Q: How can a small helical binder grip a surface of greasy and aromatic side chains while also satisfying the polar groups at its edge? The surface belongs to a flavin reductase from an unclassified Micromonospora, and the binder is an 87-residue minibinder.

Target, possibly a single domain: MWCCRACGQQWPCPTARLLLKSEYADNNVSLSLYLCGLFYEATRDLYRLNPAGAPDPADMFARFVAWGVRREPLS

Starting binder: MSLEVWREFFRDLRENVRESSLPRSKREAAIRIVNIIESYLEGGGSYSIVKVFEVFRKAFERILHAEEPIDERALEEILEEVKAELA

In silico complex, binder last:
């Protein structure tokens, strides 16, 4: 669960990140909100599947959200 | 412990909001939501991080879809709902 079906890597794989950045190119704020929703879903799903080994929320946040909030500096 | 991850996220999100094309009233309202959520996370105690971020996401979406300019009363209602859901 939460793996890219096309490449088998953990979602979001590099291709998935590129596609999302392209889709939200002018709306980084909305991308961040979408990724927060997925962070919620993934954390819930993985905890339900493996409560004893539930992932660290910080690691899940870094995996799902942190890469998408950063914009390139203008200068 | 894990607060650094959320702190960096909210810092960057505030920057993105400030640089966005959103109307000024929406940018200011969004900043207030971010500040409340970050303050709640930094306040310590037990909390469900999943619940906190869902409350945050819903409130932020209400701001984004709000009629502009956002009336101060409408904003206070959203802020009170955020606080109530986190109580």
């Amino acid at each position: 669960m939460w793996c890219c079906r096309a490449c088998g890597q953990q979602w979001p794989c590099p291709t998935a990140r590129l596609l999302l950045k392209s889709e939200y190119a002018d709306n980084n704020v909305s991308l961040s909100l979408y990724l927060c929703g997925l962070f919620y879903e993934a954390t819930r799903d993985l905890y339900r599947l493996n409560p004893a080994g539930a992932p660290d929320p910080a690691d899940m946040f870094a995996r799902f959200v942190a890469w998408g909030v950063r914009r390139e500096p203008l200068s | 412990m894990s607060l650094e991850v959320w702190r960096e996220f909210f810092r960057d999100l505030r920057e993105n909001v400030r640089e966005s094309s959103l109307p000024r009233s929406k940018r200011e309202a969004a900043i207030r939501i971010v500040n409340i959520i970050e303050s709640y996370l930094e306040g310590g105690g037990s909390y469900s991080i999943v619940k906190v971020f869902e409350v945050f996401r819903k409130a932020f979406e209400r701001i984004l879809h709000a009629e502009e300019p956002i009336d101060e009363r409408a904003l206070e209602e959203i802020l009170e709902e955020v606080k109530a859901e986190l109580a």

A: It has to match both shape and chemistry. Initially, binder helix 1 lies against target F61, V65 and V69 and reaches the polar N28 and R71, while binder helix 3 covers target L33, F39 and Y40. All structures and binding outcomes here are computed, not measured.

Q: Suppose someone puts V17->K/E19->W into the binder. Is that a predicted upgrade for binding?

A: No, a large downgrade. In helix 1, V17 grazes target V29 and E19 grazes target R71, but the variant has no reliable docked structure. A charge beside valine and the loss of an acid beside arginine are both plausible causes.

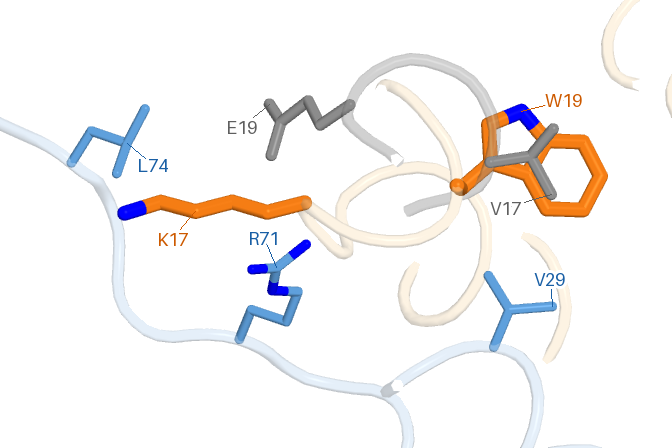
V17->K/E19->W is overlaid on the earlier pose near target V29 and R71, with old side chains gray, new ones orange and target residues blue. Only one of the repeated predictions is pictured each time, with dashes for its possible hydrogen bonds; some don't hold up in repeat predictions, and the text doesn't count them.

Q: Does I36->L/F56->L compromise predicted binding relative to the starting design?

A: No, it roughly matches it. Position 36, in helix 2, has no stable target contact either way, and leucine at 56, in helix 3, gives up only a glancing touch on target L33. Both remain hydrophobic, which may explain the tolerance. The starting design stays.

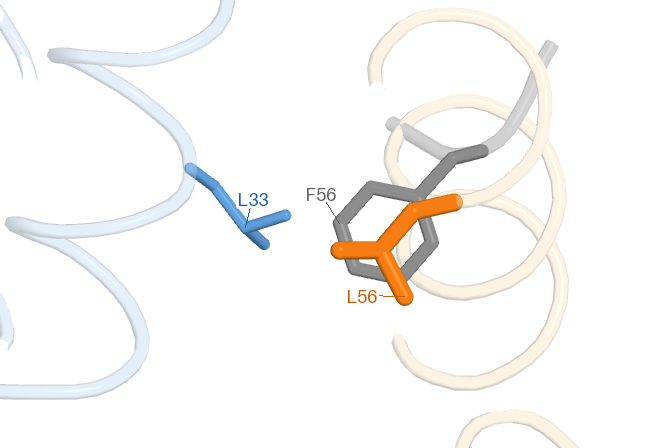
F56->L is shown beside target L33.

Q: Would the N16->Q variant be expected to bind less well?

A: No, about as well. The longer amide in helix 1 keeps the hydrogen bond to target N28. It rests against target V69 instead of bonding to its backbone, and leaves target R71. The exchange looks even and is not adopted.

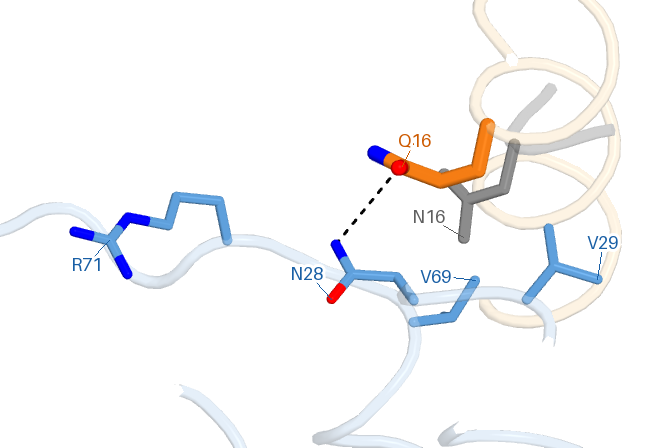
N16->Q is shown with target N28, V69 and R71.

Q: In what direction, if any, would L13->I/R57->L move predicted binding?

A: It stays about level. Isoleucine at 13, in helix 1, brushes target S32 and V69 as leucine does. In helix 3, L57 settles against target L33 and C36, a firmer contact than arginine makes, but binder W6 and F60 lose packing, perhaps cancelling the benefit. Neither mutation is kept.

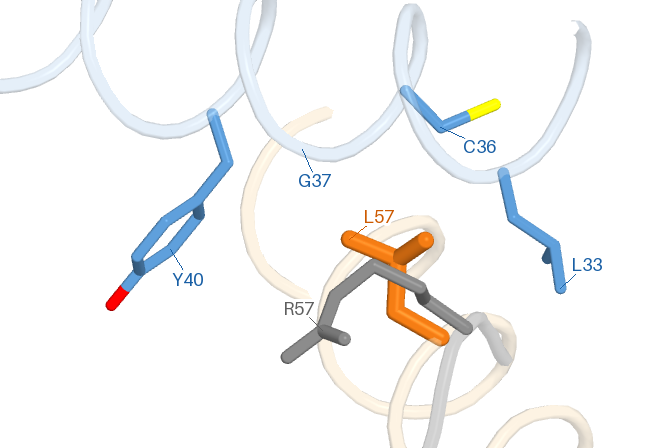
R57->L is shown near target L33, C36 and G37.

Q: True or false: the V50->P variant is predicted to bind less tightly.

A: False; it is predicted to bind more tightly. Proline retains valine's contacts with target Y40 and T43 and adds F39, which binder I49 now also reaches. Position 50 is near the start of helix 3, where proline is readily tolerated, and its compact ring probably suits these aromatic neighbours. This becomes the best design so far.

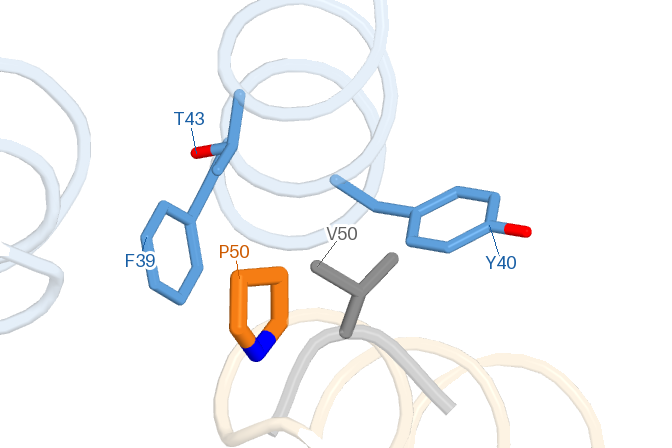
V50->P is shown against target F39, Y40 and T43.

Q: Does adding F9->W/N16->Q reduce predicted binding?

A: No, it increases it, and both are carried forward. In helix 1, tryptophan keeps phenylalanine's contacts with target F61, V65 and V69, leaves S32, and gains C36 and A66. Q16 adds a hydrogen bond to target N28 while preserving the one to the V69 backbone. Since N16->Q alone is neutral in the starting design, the broader ring is the likelier contributor, though it is never tested alone.

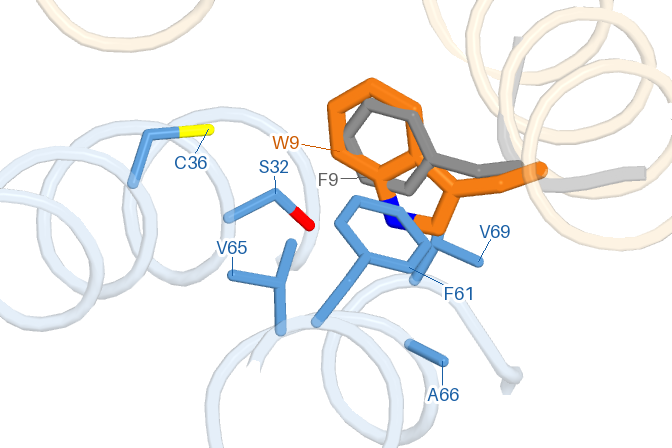
F9->W is shown among target C36, F61, V65, A66 and V69.

Q: Suppose V17->F/P50->W goes in next. Would the model call that an upgrade?

A: No, a steep downgrade, with no convincing placement on the target. V17 now sits against target V29, and P50 against target F39, Y40 and T43. Large rings may overcrowd either spot, but this step cannot say which.

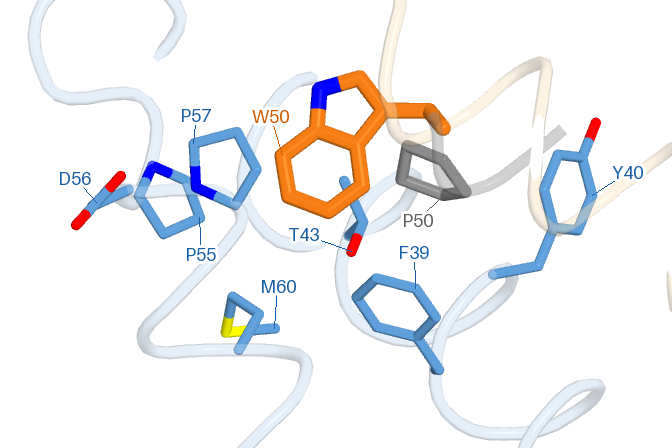
P50->W is shown near target F39, Y40, T43 and P57.

Q: Does W6->V/L13->N compromise predicted binding relative to the best design so far?

A: Yes, severely. Valine hardly reaches target F61, where W6 rests. Asparagine gives up leucine's packing on target V29 and V69, and binder Q16 loses its hydrogen bonds to target N28 and V69. Removing this much hydrophobic surface probably loosens helix 1.

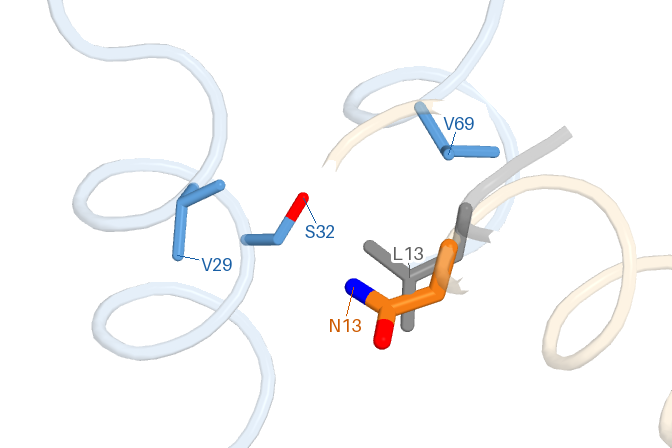
L13->N is shown near target V29, S32 and V69.

Q: Would D12->Q/L64->Q be expected to bind less well?

A: No, it is expected to bind better, and both mutations stay. Q12, in helix 1, leans on target V69 as aspartate does. Q64, in helix 3, skims target L33 as leucine does, and now also S30. The contacts explain little, though a neutral amide may suit a valine neighbour better than a charge.

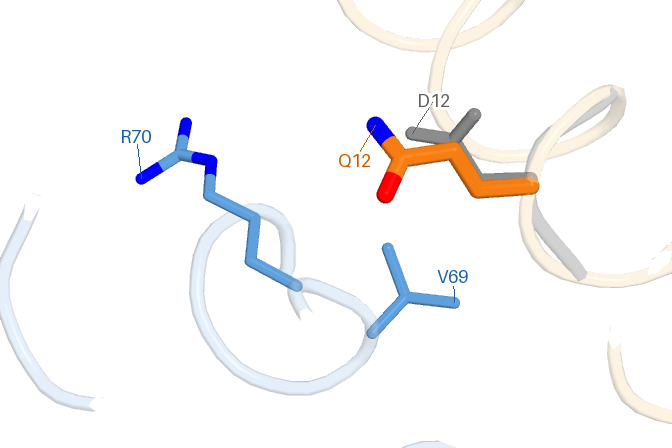
D12->Q is shown beside target V69 and R70.

Q: Which way, if at all, would V5->E/E54->N move predicted binding?

A: Downward. In helix 1, E5 fails to hold valine's contact with target F61. In helix 3, N54 still meets target Y40, but is shorter and uncharged. Either mutation could be responsible.

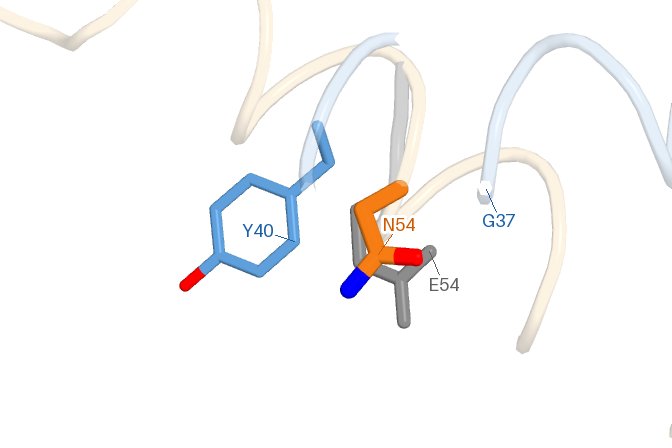
E54->N is shown near target G37 and Y40.

Q: True or false: the S2->M variant is modelled as binding less tightly.

A: True, far less tightly, and no dependable complex emerges. S2 has no lasting target contact, so the interface does not explain this. Serine often stabilizes the beginning of a helix, and methionine may forfeit that role in helix 1.

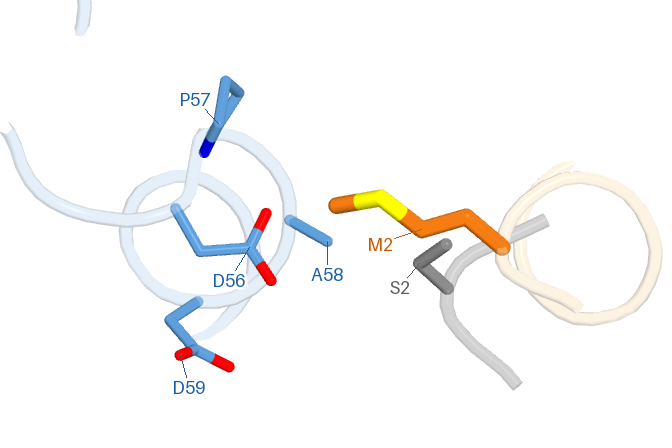
S2->M is overlaid on the earlier pose near target D56, P57, A58 and D59.

Q: Does W6->I reduce predicted binding?

A: No, it holds. Isoleucine loses tryptophan's contact with target A58 but still lies against F61. A sizeable aliphatic group therefore seems sufficient at this helix 1 position. With no gain, W6 remains.

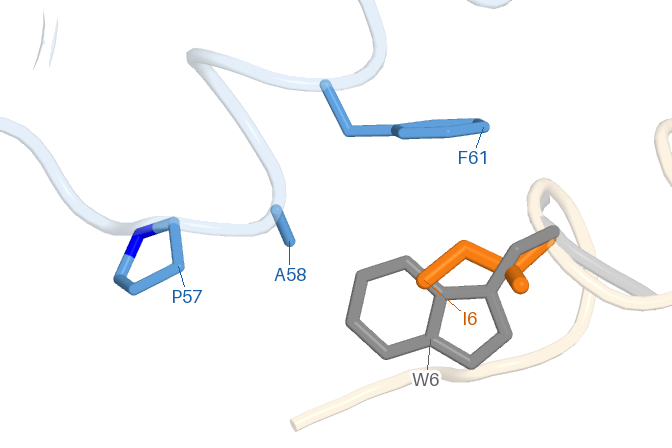
W6->I is shown near target A58 and F61.

Q: Suppose someone swaps in E54->N/F60->L. Is that a predicted upgrade?

A: No, a downgrade. N54 stays on target Y40. In helix 3, F60 spans target V29 and L33, whereas leucine reaches only L33, and binder L13 also loses target V29. Thinner coverage of that hydrophobic patch may be costly, although E54->N is also a suspect.

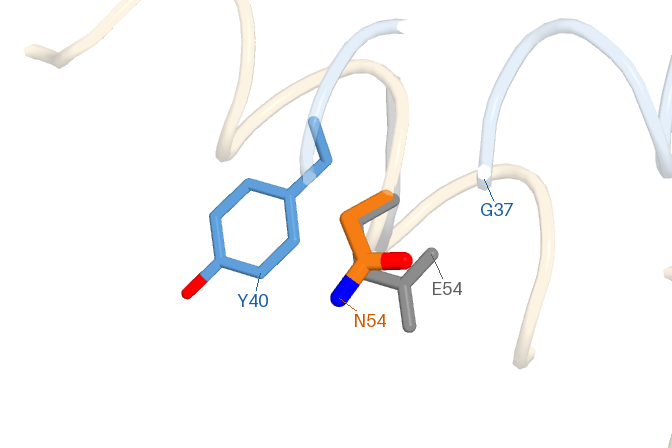
E54->N is shown beside target Y40 and G37.

Q: Does L13->F/E54->N compromise predicted binding?

A: Yes, it does. Phenylalanine keeps target V29 but trades V69 for S32. Binder Q16 switches its hydrogen bonding from target N28 and the V69 backbone to S32, suggesting that the ring disturbs its neighbour. N54 still touches target Y40, yet every variant containing it fares worse.

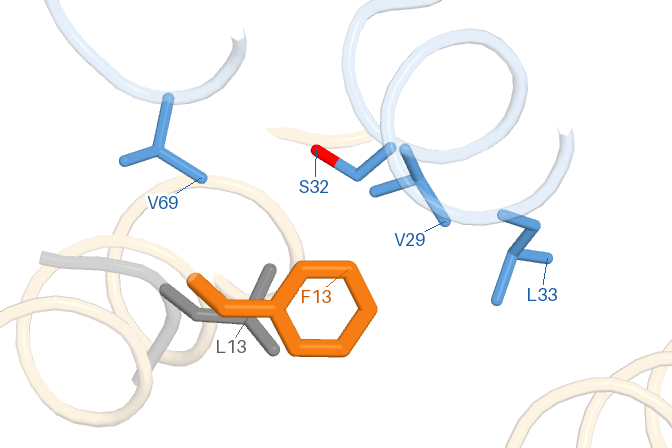
L13->F is shown among target V29, S32 and V69.

Q: Would M1->S/V5->E be expected to bind less well than the best design so far?

A: No, better, and both are carried forward. Neither residue at the binder's N-terminal position holds a target contact, and this time E5 lies against target F61 as valine does. The contacts leave the gain unexplained, although glutamate is generally favourable near a helix's start. The result also casts more suspicion on E54->N in their earlier pairing.

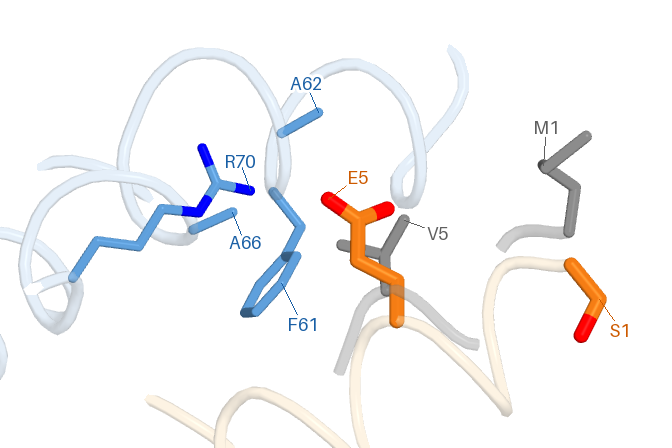
M1->S/V5->E is shown near target F61, A62 and A66.

Q: In what direction, if any, would L13->F/F60->L move predicted binding?

A: Downward. F13 touches target V29, S32 and L33 but leaves V69, while L60 loses target V29. Binder Q16 again abandons target N28 and the V69 backbone as hydrogen-bond partners. Moving the aromatic ring from helix 3 to helix 1 apparently does not preserve the fit.

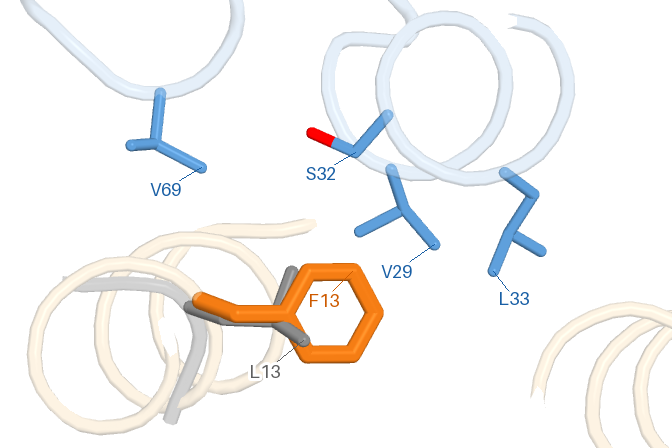
L13->F is shown with target V29, S32, L33 and V69.

Q: True or false: L13->F/S46->L is predicted to bind less tightly.

A: True. Position 46, in a binder loop, has no settled target contact before or after. F13 again shifts from target V69 to S32, binder Q16 changes partners, and binder E15 loses its salt bridge to target R71. The recurring disturbance suggests that phenylalanine is too bulky at 13, though it is never tested alone.

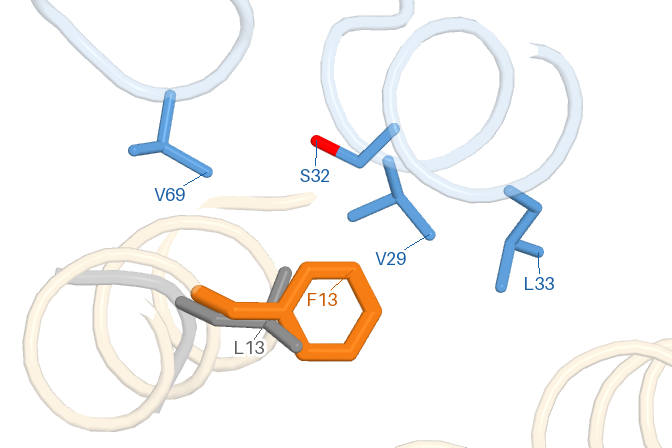
L13->F is shown near target V29, S32 and V69.

Q: Does F53->L/R57->Y reduce predicted binding?

A: Yes, greatly. In helix 3, L53 keeps phenylalanine's contacts with target C36, F39 and F61 and adds V65, while Y57 meets target L33 as arginine does. However, binder W9 loses target C36, L13 loses target V29, and Q16 loses target R71. Losing aromatic packing at 53 or adding a rigid ring at 57 may reseat the binder, so a contact that persists need not fit equally well.

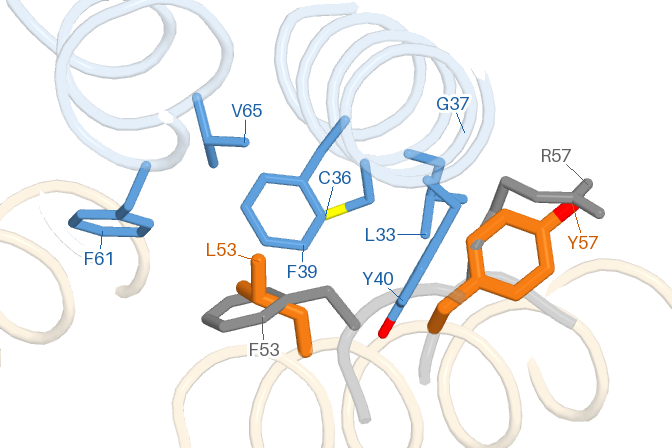
F53->L/R57->Y is shown against target L33, C36, F39, F61 and V65.

Q: Which design comes out best overall?

A: The one carrying M1->S/V5->E/F9->W/D12->Q/N16->Q/V50->P/L64->Q. It is predicted to bind far better than the start, with a confidently modelled interface.

Final binder: SSLEEWREWFRQLREQVRESSLPRSKREAAIRIVNIIESYLEGGGSYSIPKVFEVFRKAFERIQHAEEPIDERALEEILEEVKAELA

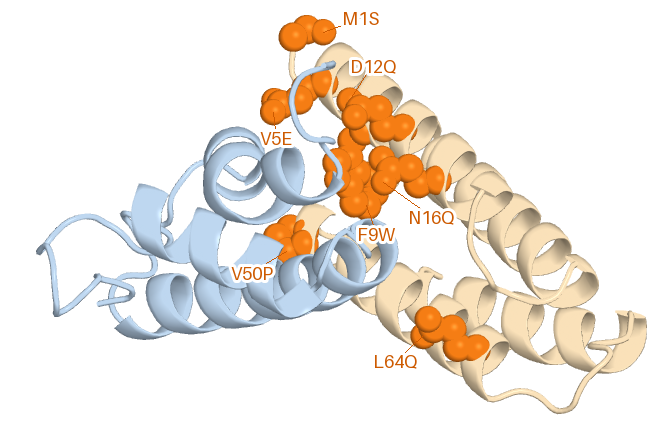
The final complex shows the target in pale blue and the binder in pale orange, with side chains changed from the start as orange spheres.

Q: What does this target want from a binder?

A: The predictions favor a closely fitted hydrophobic centre. On binder helix 1, that means a broad W9 over target C36, F61, V65, A66 and V69, tryptophan or isoleucine at 6 against target F61, and moderate aliphatic groups, L13 and V17, beside target V29. On helix 3, they favor compact P50 against target F39, Y40 and T43, with aromatic F53 on target F39 and F61 and F60 on target V29 and L33.

Around the edge, they favor binder Q16 hydrogen-bonding to target N28 and the V69 backbone, E15 and E19 pairing with target R71, Q12 beside target V69, and E54 beside target Y40.

They argue against replacing binder S2 with methionine. With less certainty, because these mutations come in pairs, they also argue against asparagine or phenylalanine at 13, lysine or phenylalanine at 17, tryptophan at 19 or 50, tyrosine at 57, and shrinking F53, E54 or F60.